Student: The target is a GK1464-like domain-containing protein from Bacillaceae: MDISSREEILNDLQRSFETYMNQFNLDDIGIYEEQGQGNTYYIGYTVKKDGRTYHIHTPYHQNEHGGFTSGKKEWTVEPDDPNKEDLSGYDDLESVLRDI

The starting antibody Fv, numbered sequentially along each chain, is: VH: EVQLVQSGAEVKKPGSSVKVSCKASGYTFNIYNYHWVRQAPGQGLEWIGEINSDTNITNYNQKFKDRATLTVDKSTSTAYMELSSLRSEDTAVYYCARKSASRRPGLVEVIWGQGTLVTVSS VL: DIQMTQSPSSVSASVGDRVTITCKASQGVIYFLAWYQQKPGKSPKLLIYAFHYLQSGVPSRFSDSGSGTDFTLTISSLQPEDFATYFCQQFFSYPFTFGGGTKVEIK

Predicted starting complex, target first:
Amino acid sequence: MDISSREEILNDLQRSFETYMNQFNLDDIGIYEEQGQGNTYYIGYTVKKDGRTYHIHTPYHQNEHGGFTSGKKEWTVEPDDPNKEDLSGYDDLESVLRDI
Amino acid sequence: EVQLVQSGAEVKKPGSSVKVSCKASGYTFNIYNYHWVRQAPGQGLEWIGEINSDTNITNYNQKFKDRATLTVDKSTSTAYMELSSLRSEDTAVYYCARKSASRRPGLVEVIWGQGTLVTVSS
Amino acid sequence: DIQMTQSPSSVSASVGDRVTITCKASQGVIYFLAWYQQKPGKSPKLLIYAFHYLQSGVPSRFSDSGSGTDFTLTISSLQPEDFATYFCQQFFSYPFTFGGGTKVEIK
């Protein structure tokens, strides 16, 4: 069981910005963080590609001391369009980035 | 529409405690953090802490951790902030705020209460 | 704690002016910064939240920019309703500290 601070998670995500921007020809990249039900937080990336914005995230769970553990290693893609459905079941972030 | 209605102004003596309430009106029971912020007269804003309304997990500004207590009563949709050992420098308007979840940051709502003036004087 | 230093502390401006407000963090906050507007006697109102997204109902004359520690709020053409005090807040690291504020006053 690995417990990380929120700051550690966010800094790790930021370190990959340039790599993902270049490897997948993204127009822009940032961090996605949203609170879910209970102690769940969805953390990952917001990316722009070909005029479209996607929120790509995976679940984390916060303990009573504010630390985070990774939930199920499953990534979800949310298009930034309320009329479009989320897609789940990705085993890793790179699979998401190849599909968009 | 959700509104946050805070309890009325209070005048307190040094050394006493105050408990400010923040009631969500309208129907929404959401699993979000309630934040507490204060503003001394003519001054800027100071973050006190936050509490998750479902789990009761709290995060305090260390400046206040020995004196502030944040609680939530789910049955009345009310958040509370209690500040003990009051001093004159605790005179401020105290605000509660709640962030609504959104898939898009442009649809994020941070809803603030109207503020509660707490005056600490002899 | 991350200190947020806002400048200027006040600015006098006319309707139609471009106004720029700077917020500097004592250490990097990535994009975890928000901008608020507060009118006298009122609660703060969120204008811009993380990743430079303008909030619903906020006019497009408001924009921000920033990298690492240096952040800027710009009002491209000041309107009468924009005379207020503006605050930044970082929400990267506890405690979530605010800047000291910038009062925008009518000239």
């Amino acid at each position: 069981m690995d417990i990380s601070s929120r700051e550690e998670i966010l800094n790790d995500l930021q370190r990959s910005f340039e790599t993902y921007m270049n490897q997948f020809n993204l127009d822009d990249i940032g961090i996605y963080e949203e609170q879910g039900q209970g102690n769940t937080y969805y953390i990952g990336y917001t990316v722009k590609k070909d005029g479209r914005t996607y929120h790509i995230h995976t679940p984390y769970h916060q303990n009573e001391h504010g630390g985070f553990t990774s939930g199920k290693k499953e990534w979800t893609v949310e298009p930034d369009d309320p009329n479009k459905e989320d897609l789940s079941g990705y085993d890793d972030l790179e699979s998401v980035l190849r599909d968009i | 529409e959700v509104q946050l209605v805070q309890s009325g102004a209070e005048v307190k003596k040094p050394g006493s405690s105050v408990k400010v309430s923040c009631k969500a009106s309208g129907y929404t029971f959401n699993i979000y953090n309630y934040h507490w912020v204060r503003q001394a007269p003519g001054q800027g804003l100071e973050w006190i802490g936050e509490i998750n309304s479902d789990t009761n997990i709290t995060n305090y500004n260390q400046k206040f951790k020995d004196r502030a207590t944040l609680t939530v009563d789910k049955s009345t949709s009310t958040a509370y902030m209690e500040l003990s050992s009051l001093r004159s420098e605790d005179t401020a308007v105290y605000y509660c705020a709640r962030k609504s979840a959104s898939r898009r940051p442009g649809l994020v709502e941070v809803i603030w209460g109207q503020g509660t003036l707490v005056t600490v004087s002899s | 704690d991350i200190q947020m230093t806002q400048s200027p502390s006040s600015v006098s401006a006319s309707v139609g002016d471009r106004v720029t407000i700077t917020c500097k963090a004592s250490q990097g906050v990535i994009y975890f910064l928000a901008w608020y507007q507060q009118k006298p006697g009122k609660s703060p109102k969120l204008l811009i939240y993380a990743f430079h997204y303008l909030q619903s109902g906020v006019p497009s004359r408001f924009s921000d920019s920033g990298s690492g520690t240096d952040f800027t709020l710009t009002i491209s053409s000041l309107q009468p309703e924009d005379f207020a005090t503006y605050f930044c807040q970082q929400f990267f690291s506890y405690p979530f500290t605010f800047g000291g504020g910038t009062k925008v006053e009518i000239k």

Tutor: Every structure and binding effect here is computed, not measured.

Student: The first step swaps H:Ser102 to Arg and H:Arg103 to Gly, with H: and L: marking the binder's heavy and light chains and target residues unprefixed. The serine grazes Tyr32 and Glu34, the arginine Tyr32, His55 and Glu78. Is predicted binding preserved, improved or reduced?

Tutor: Improved, so this becomes the incumbent, our best design so far. Both new residues only brush Glu34, leaving the gain unexplained.

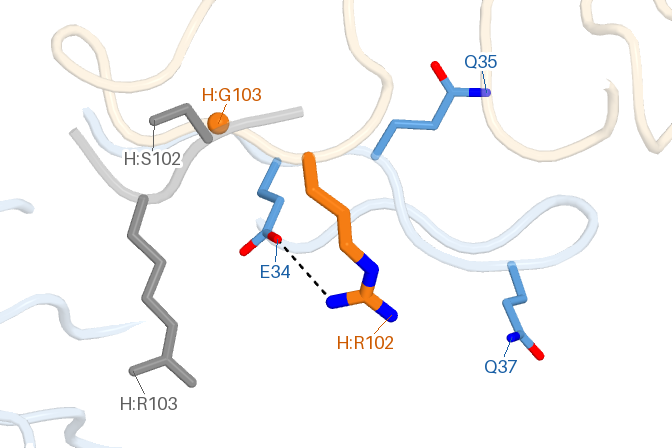
H:Ser102 to Arg and H:Arg103 to Gly near Glu34, with old side chains gray, new ones orange and target residues blue. The close-ups each come from a single predicted structure, whose polar contacts are dashed; the text follows the consensus of the predictions, so the two can differ.

Student: H:Asn30 has no steady contact, and H:Gly103 brushes Glu34. Is swapping H:Asn30 to Thr and H:Gly103 to Arg good or bad news?

Tutor: Bad news for predicted binding, so the incumbent stays. The threonine makes no lasting contact, and the arginine merely skims the surface around Glu34. Neighbouring H:Arg104 loses its salt bridge to Asp80, a possible cause.

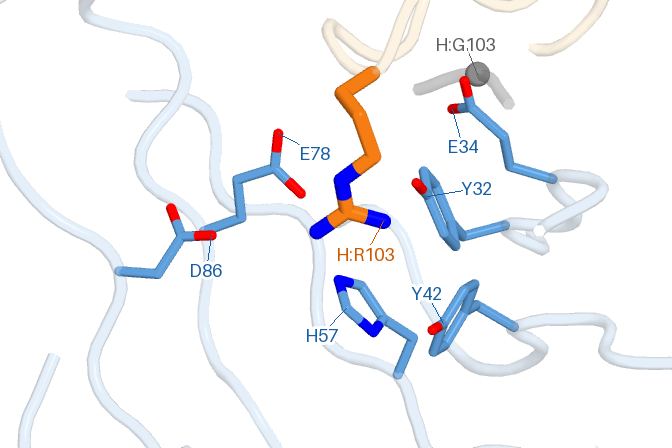
H:Gly103 to Arg, with Tyr32, Glu34 and Glu78.

Student: L:Tyr31 grazes Phe17. Does swapping L:Tyr31 to Asn, along with the contact-free H:Asn30 to Thr, leave less affinity or more?

Tutor: More, as modelled, and both swaps carry forward. L:Asn31 hydrogen-bonds to the backbone of Ile31, while H:Thr30 still makes no steady contact. A short amide plausibly suits this strand's backbone better than a bulky ring, though the swap is not isolated.

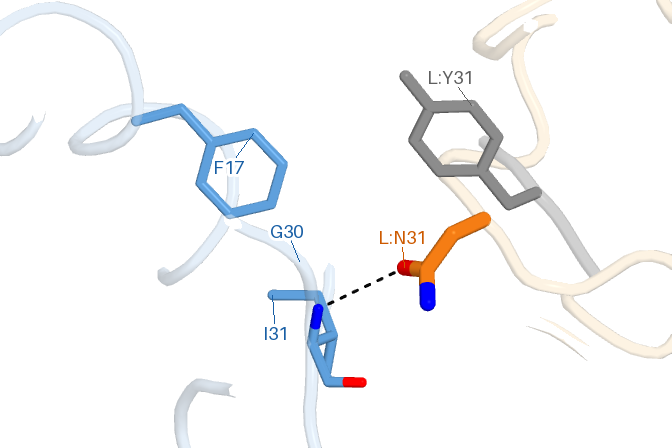
L:Tyr31 to Asn, with Phe17, Gly30 and Ile31.

Student: Imagine swapping H:Thr55 to Leu, H:Gly103 to Gln and L:Phe51 to Ile. The threonine rests on Gly38 and Asn39, the glycine grazes Tyr32, and the phenylalanine covers Asp28, Ile29, Gly30, Thr46 and Lys48. How does affinity compare?

Tutor: Predicted affinity is comparable, and the incumbent stays. The leucine only skims Asn39 and Gln62, and the other two lack steady contacts. H:Pro105 now meets Glu78, but why losing the ring's broad contact is tolerated remains unclear.

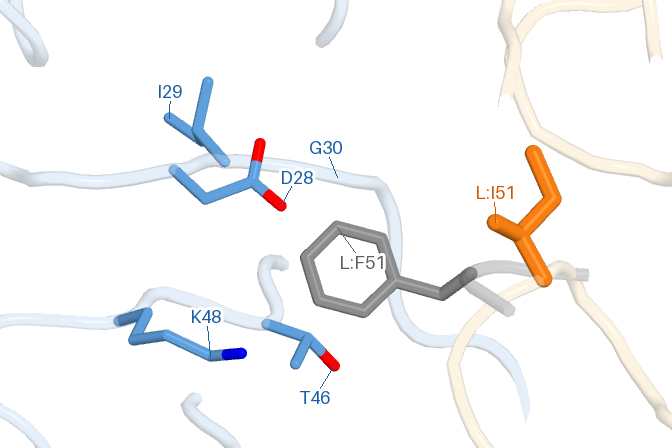
L:Phe51 to Ile, with Asp28, Ile29, Gly30, Thr46 and Lys48.

Student: H:Ile31 brushes Gln35, and L:Phe32 lies against Leu10, Ile31 and Glu33. How do H:Ile31 to Met and L:Phe32 to Glu alter recognition?

Tutor: Modelled recognition is about unchanged, so neither is kept. The methionine also brushes Gln35. The glutamate stays against Ile31 and forms a salt bridge with Arg6, but repulsion from nearby Glu33 may cancel the benefit.

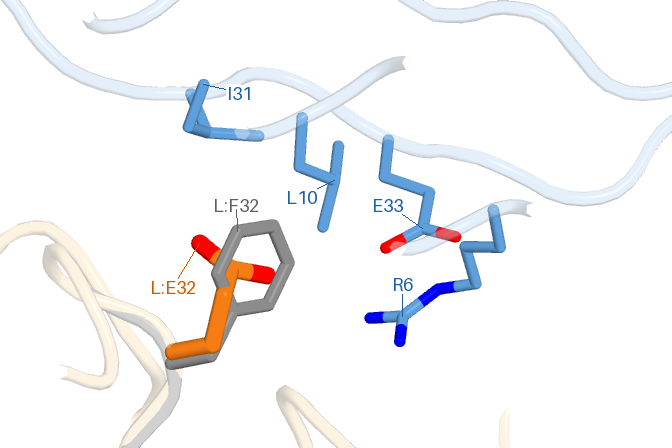
L:Phe32 to Glu, with Arg6, Leu10, Ile31 and Glu33.

Student: Next come H:Gly103 to Arg, H:Pro105 to Tyr and L:Phe32 to Met. The glycine grazes Tyr32, the proline grazes Asp80, and the phenylalanine has the contacts just described. Is binding preserved, improved or reduced?

Tutor: Improved in the prediction, and all three join the incumbent. H:Tyr105 lies along Asp80, Asp81 and Pro82. L:Met32 keeps Leu10 and Ile31, while H:Arg103 makes only glancing contacts. The ring's broad fit against the loop is a likely contributor, but no swap can take sole credit.

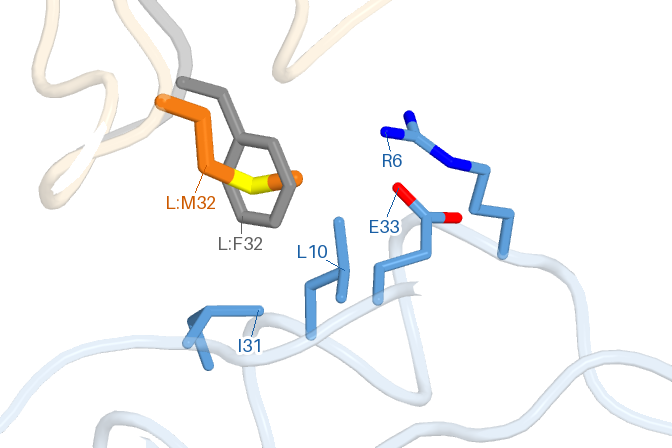
L:Phe32 to Met, with Arg6, Leu10, Ile31 and Glu33.

Student: H:Asp54 hydrogen-bonds to the Gly38 backbone, and H:Tyr105 covers the Asp80 loop. Are H:Asp54 to Lys and H:Tyr105 to Asn good or bad news?

Tutor: Bad news for computed binding, so both are dropped. The lysine touches Gly38 without the hydrogen bond, and the smaller asparagine scarcely reaches Asp80. Either loss could be responsible.

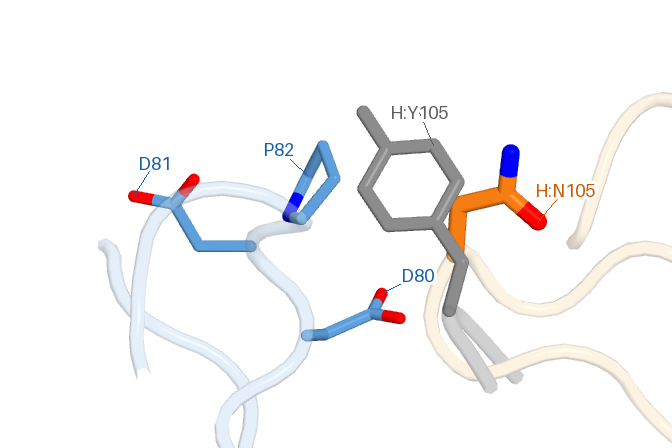
H:Tyr105 to Asn, with Asp80, Asp81 and Pro82.

Student: H:Ile31 skims Gln35 through Gln37, while H:Asn52 hydrogen-bonds to Tyr41 and the Gly38 backbone. With H:Ile31 to Thr and H:Asn52 to Ile, does the variant retain less affinity or more?

Tutor: It is predicted to retain less, and the incumbent stands. The threonine loses touch, and H:Asn33 loses its backbone bond to Gln35. Isoleucine's side chain cannot replace the asparagine's hydrogen bonds, which probably matters on this polar patch.

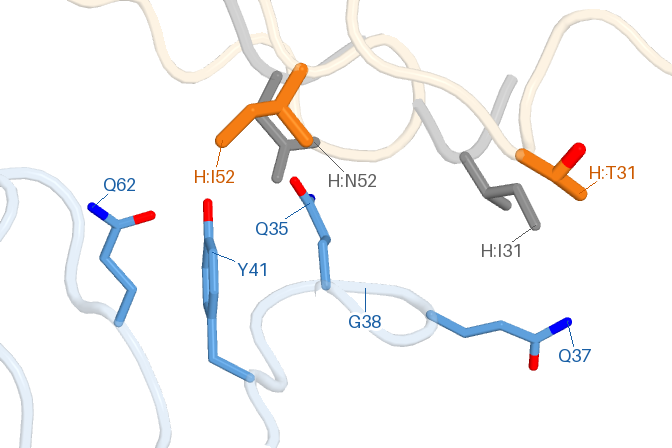
H:Ile31 to Thr and H:Asn52 to Ile, with Gln35, Gly38 and Tyr41.

Student: H:Asn33 bonds to Gln35 through both backbone and side chain, and H:Gly106 grazes His55 and Asp80. How does a version differing only by H:Asn33 to His and H:Gly106 to Pro compare?

Tutor: Expected affinity is roughly unchanged, so nothing carries forward. The proline has no steady contact. The histidine keeps the backbone bond and hydrogen-bonds to Tyr41, perhaps an even trade for the side-chain bond to Gln35.

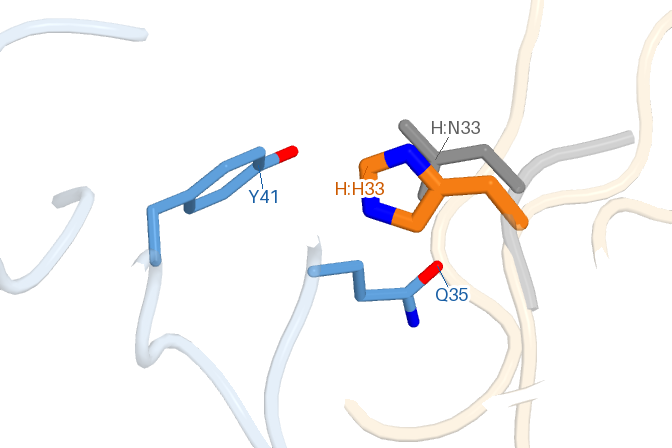
H:Asn33 to His, with Gln35 and Tyr41.

Student: H:Ile31 lightly touches Gln35 through Gln37, as L:His52 does Asp28 and Lys48, and L:Phe96 does Arg6. How do H:Ile31 to His, L:His52 to Lys and L:Phe96 to Asp alter recognition?

Tutor: Predicted recognition worsens sharply, and the incumbent stays. H:His31 settles against Gln37, L:Lys52 grazes Asp28, and L:Asp96 makes no steady contact. These small changes do not explain the drop. Position L:96 typically lies near the heavy chain, so a charge there might disturb chain pairing.

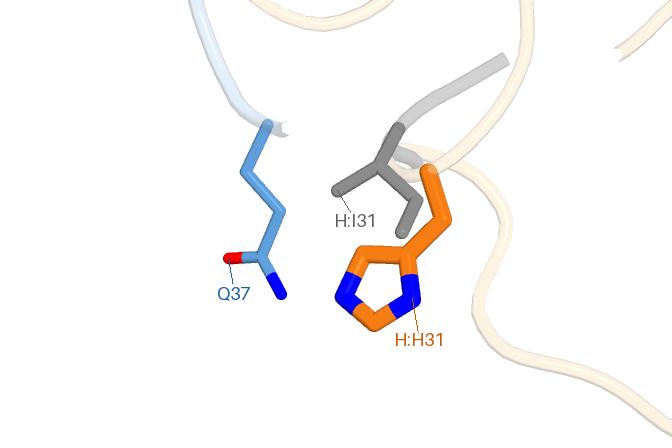
H:Ile31 to His, with Gln37.

Student: H:Tyr105 covers the Asp80 loop, and L:Asn31 sits on Gly30 while bonding to the Ile31 backbone. Is binding preserved, improved or reduced following H:Tyr105 to Val and L:Asn31 to Pro?

Tutor: Greatly reduced, as computed, so neither is kept. The valine hardly reaches Asp80, and the proline only brushes Phe17 and Gly30, having no hydrogen-bond donor to offer. Weakening two separate anchors together may explain the size of the loss.

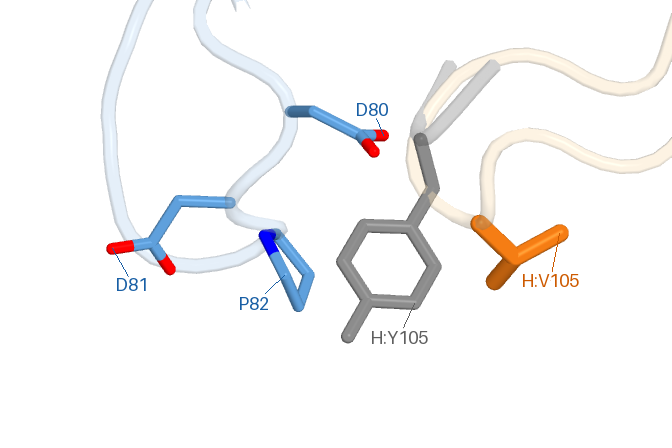
H:Tyr105 to Val, with Asp80, Asp81 and Pro82.

Student: H:Arg104 grazes Glu78 and Pro82, and H:Val108 has no steady contact. Are H:Arg104 to Gly and H:Val108 to Thr good or bad news?

Tutor: Bad news for predicted binding, and the incumbent holds. The glycine gains a backbone hydrogen bond to Glu78 and the threonine adds no contact, while H:Tyr105 slips off Asp81. A floppier loop, or less positive charge beside an acidic patch, could be the cause.

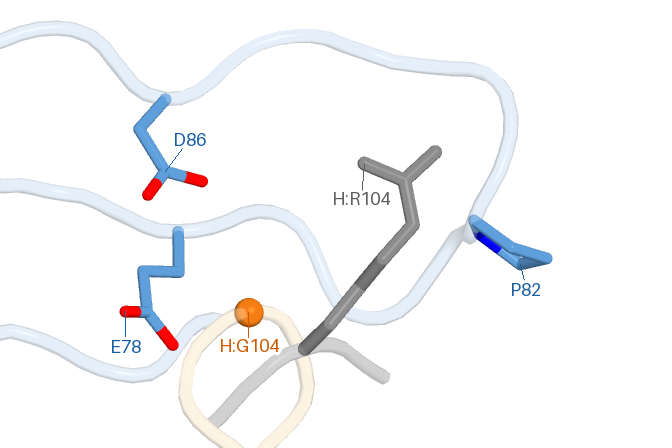
H:Arg104 to Gly, with Glu78, Pro82 and Asp86.

Student: H:Arg103 skims Tyr32, Glu34 and Glu78, and L:Phe91 makes a backbone hydrogen bond to Arg6. Do H:Arg103 to Tyr and L:Phe91 to Asp leave less affinity or more?

Tutor: About the same is predicted, so the incumbent remains. The tyrosine rests against Tyr32 and His55, possibly offset by H:Asn52 losing its bond to Gly38. L:Asp91 keeps the Arg6 bond, presumably because a backbone contact needs no particular side chain.

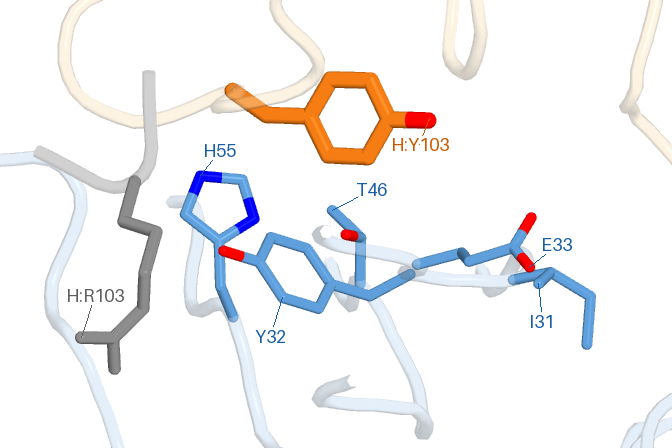
H:Arg103 to Tyr, with Tyr32 and His55.

Student: Imagine L:Ile30 to Ser, L:Tyr53 to Trp and L:Phe96 to Glu. The isoleucine nestles among Leu10, Gln14, Phe17 and Ile31, the tyrosine hydrogen-bonds to His55 and Asp80, and the phenylalanine grazes Arg6. How does affinity compare?

Tutor: Modelled affinity is lower, so all three are dropped. The serine gains a backbone bond to Gln14 but leaves Leu10, the tryptophan touches His55 without either hydrogen bond, and the glutamate lacks steady contact. Reduced hydrophobic cover, lost bonds and the new charge could each contribute.

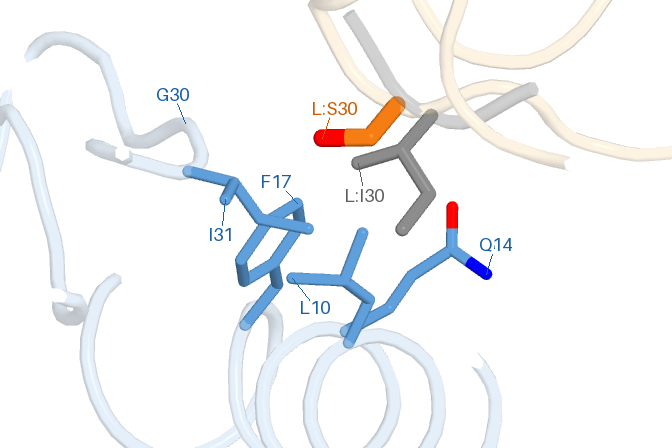
L:Ile30 to Ser, with Leu10, Gln14, Phe17 and Ile31.

Student: H:Arg103 skims Tyr32, Glu34 and Glu78, while H:Gly106 brushes His55 and Asp80. How do H:Arg103 to Ser and H:Gly106 to Ile alter recognition?

Tutor: Predicted recognition becomes far worse, and the incumbent stays. The serine meets Tyr32 and bonds to Thr46, and the isoleucine grazes Gly30 and Thr46. However, the binder shifts on the target, losing contacts with Gly38 and Asp81. Perhaps the loop cannot accommodate a bulky branched residue in place of glycine.

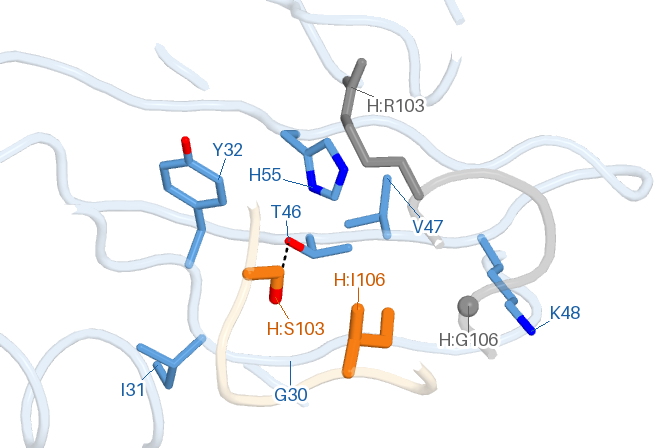
H:Arg103 to Ser and H:Gly106 to Ile, with Gly30, Tyr32, Thr46 and His55.

Student: L:His52 grazes Asp28 and Lys48, L:Phe92 lies on Glu7 and Leu10 with a backbone bond to Arg6, and L:Ser93 hydrogen-bonds to Glu7. Are L:His52 to Lys, L:Phe92 to Lys and L:Ser93 to Asn good or bad news?

Tutor: Neither, for predicted binding, so the incumbent stands. L:Lys52 loses touch, but L:Lys92 keeps Arg6 and Leu10 and bonds to Asn11, while L:Asn93 still bonds to Glu7. Lysine's long carbon chain seems to stand in for the ring.

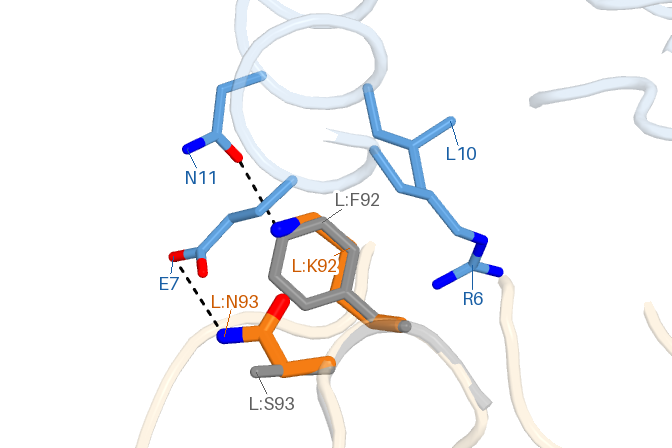
L:Phe92 to Lys and L:Ser93 to Asn, with Arg6, Glu7, Leu10 and Asn11.

Student: Which design comes out best overall?

Tutor: The incumbent from the sixth step: VH: EVQLVQSGAEVKKPGSSVKVSCKASGYTFTIYNYHWVRQAPGQGLEWIGEINSDTNITNYNQKFKDRATLTVDKSTSTAYMELSSLRSEDTAVYYCARKSARRRYGLVEVIWGQGTLVTVSS VL: DIQMTQSPSSVSASVGDRVTITCKASQGVINMLAWYQQKPGKSPKLLIYAFHYLQSGVPSRFSDSGSGTDFTLTISSLQPEDFATYFCQQFFSYPFTFGGGTKVEIK

It differs from the start by H:Thr30, H:Arg102, H:Tyr105, L:Asn31 and L:Met32. Its predicted binding is far better, and the modelled interface is moderately confident.

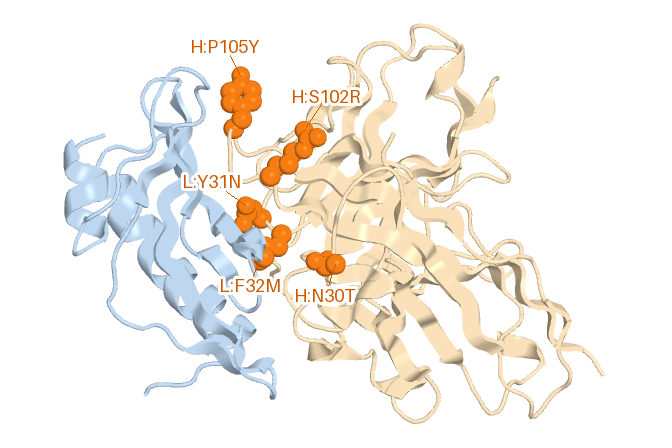
The whole final complex, with the target pale blue, the binder pale orange and side chains that differ from the start as orange spheres.

Student: What does this target want from a binder?

Tutor: The swaps come in groups, so each preference is an inference. The predictions favor a broad aromatic ring at H:105 against the Asp80 loop, and a small amide at L:31 for the Ile31 backbone. They also favor hydrophobic cover from L:Ile30 and L:Met32 over Leu10 and Ile31, short hydrogen-bonding side chains at H:52 and H:54 by Gly38, and tyrosine at L:53 for His55 and Asp80.

There appears to be latitude at H:33, L:32, L:51 and L:91 through L:93. The predictions disfavor variants with smaller residues replacing H:Tyr105, proline at L:31, glycine at H:104, isoleucine at H:52 or H:106, or an acid at L:96.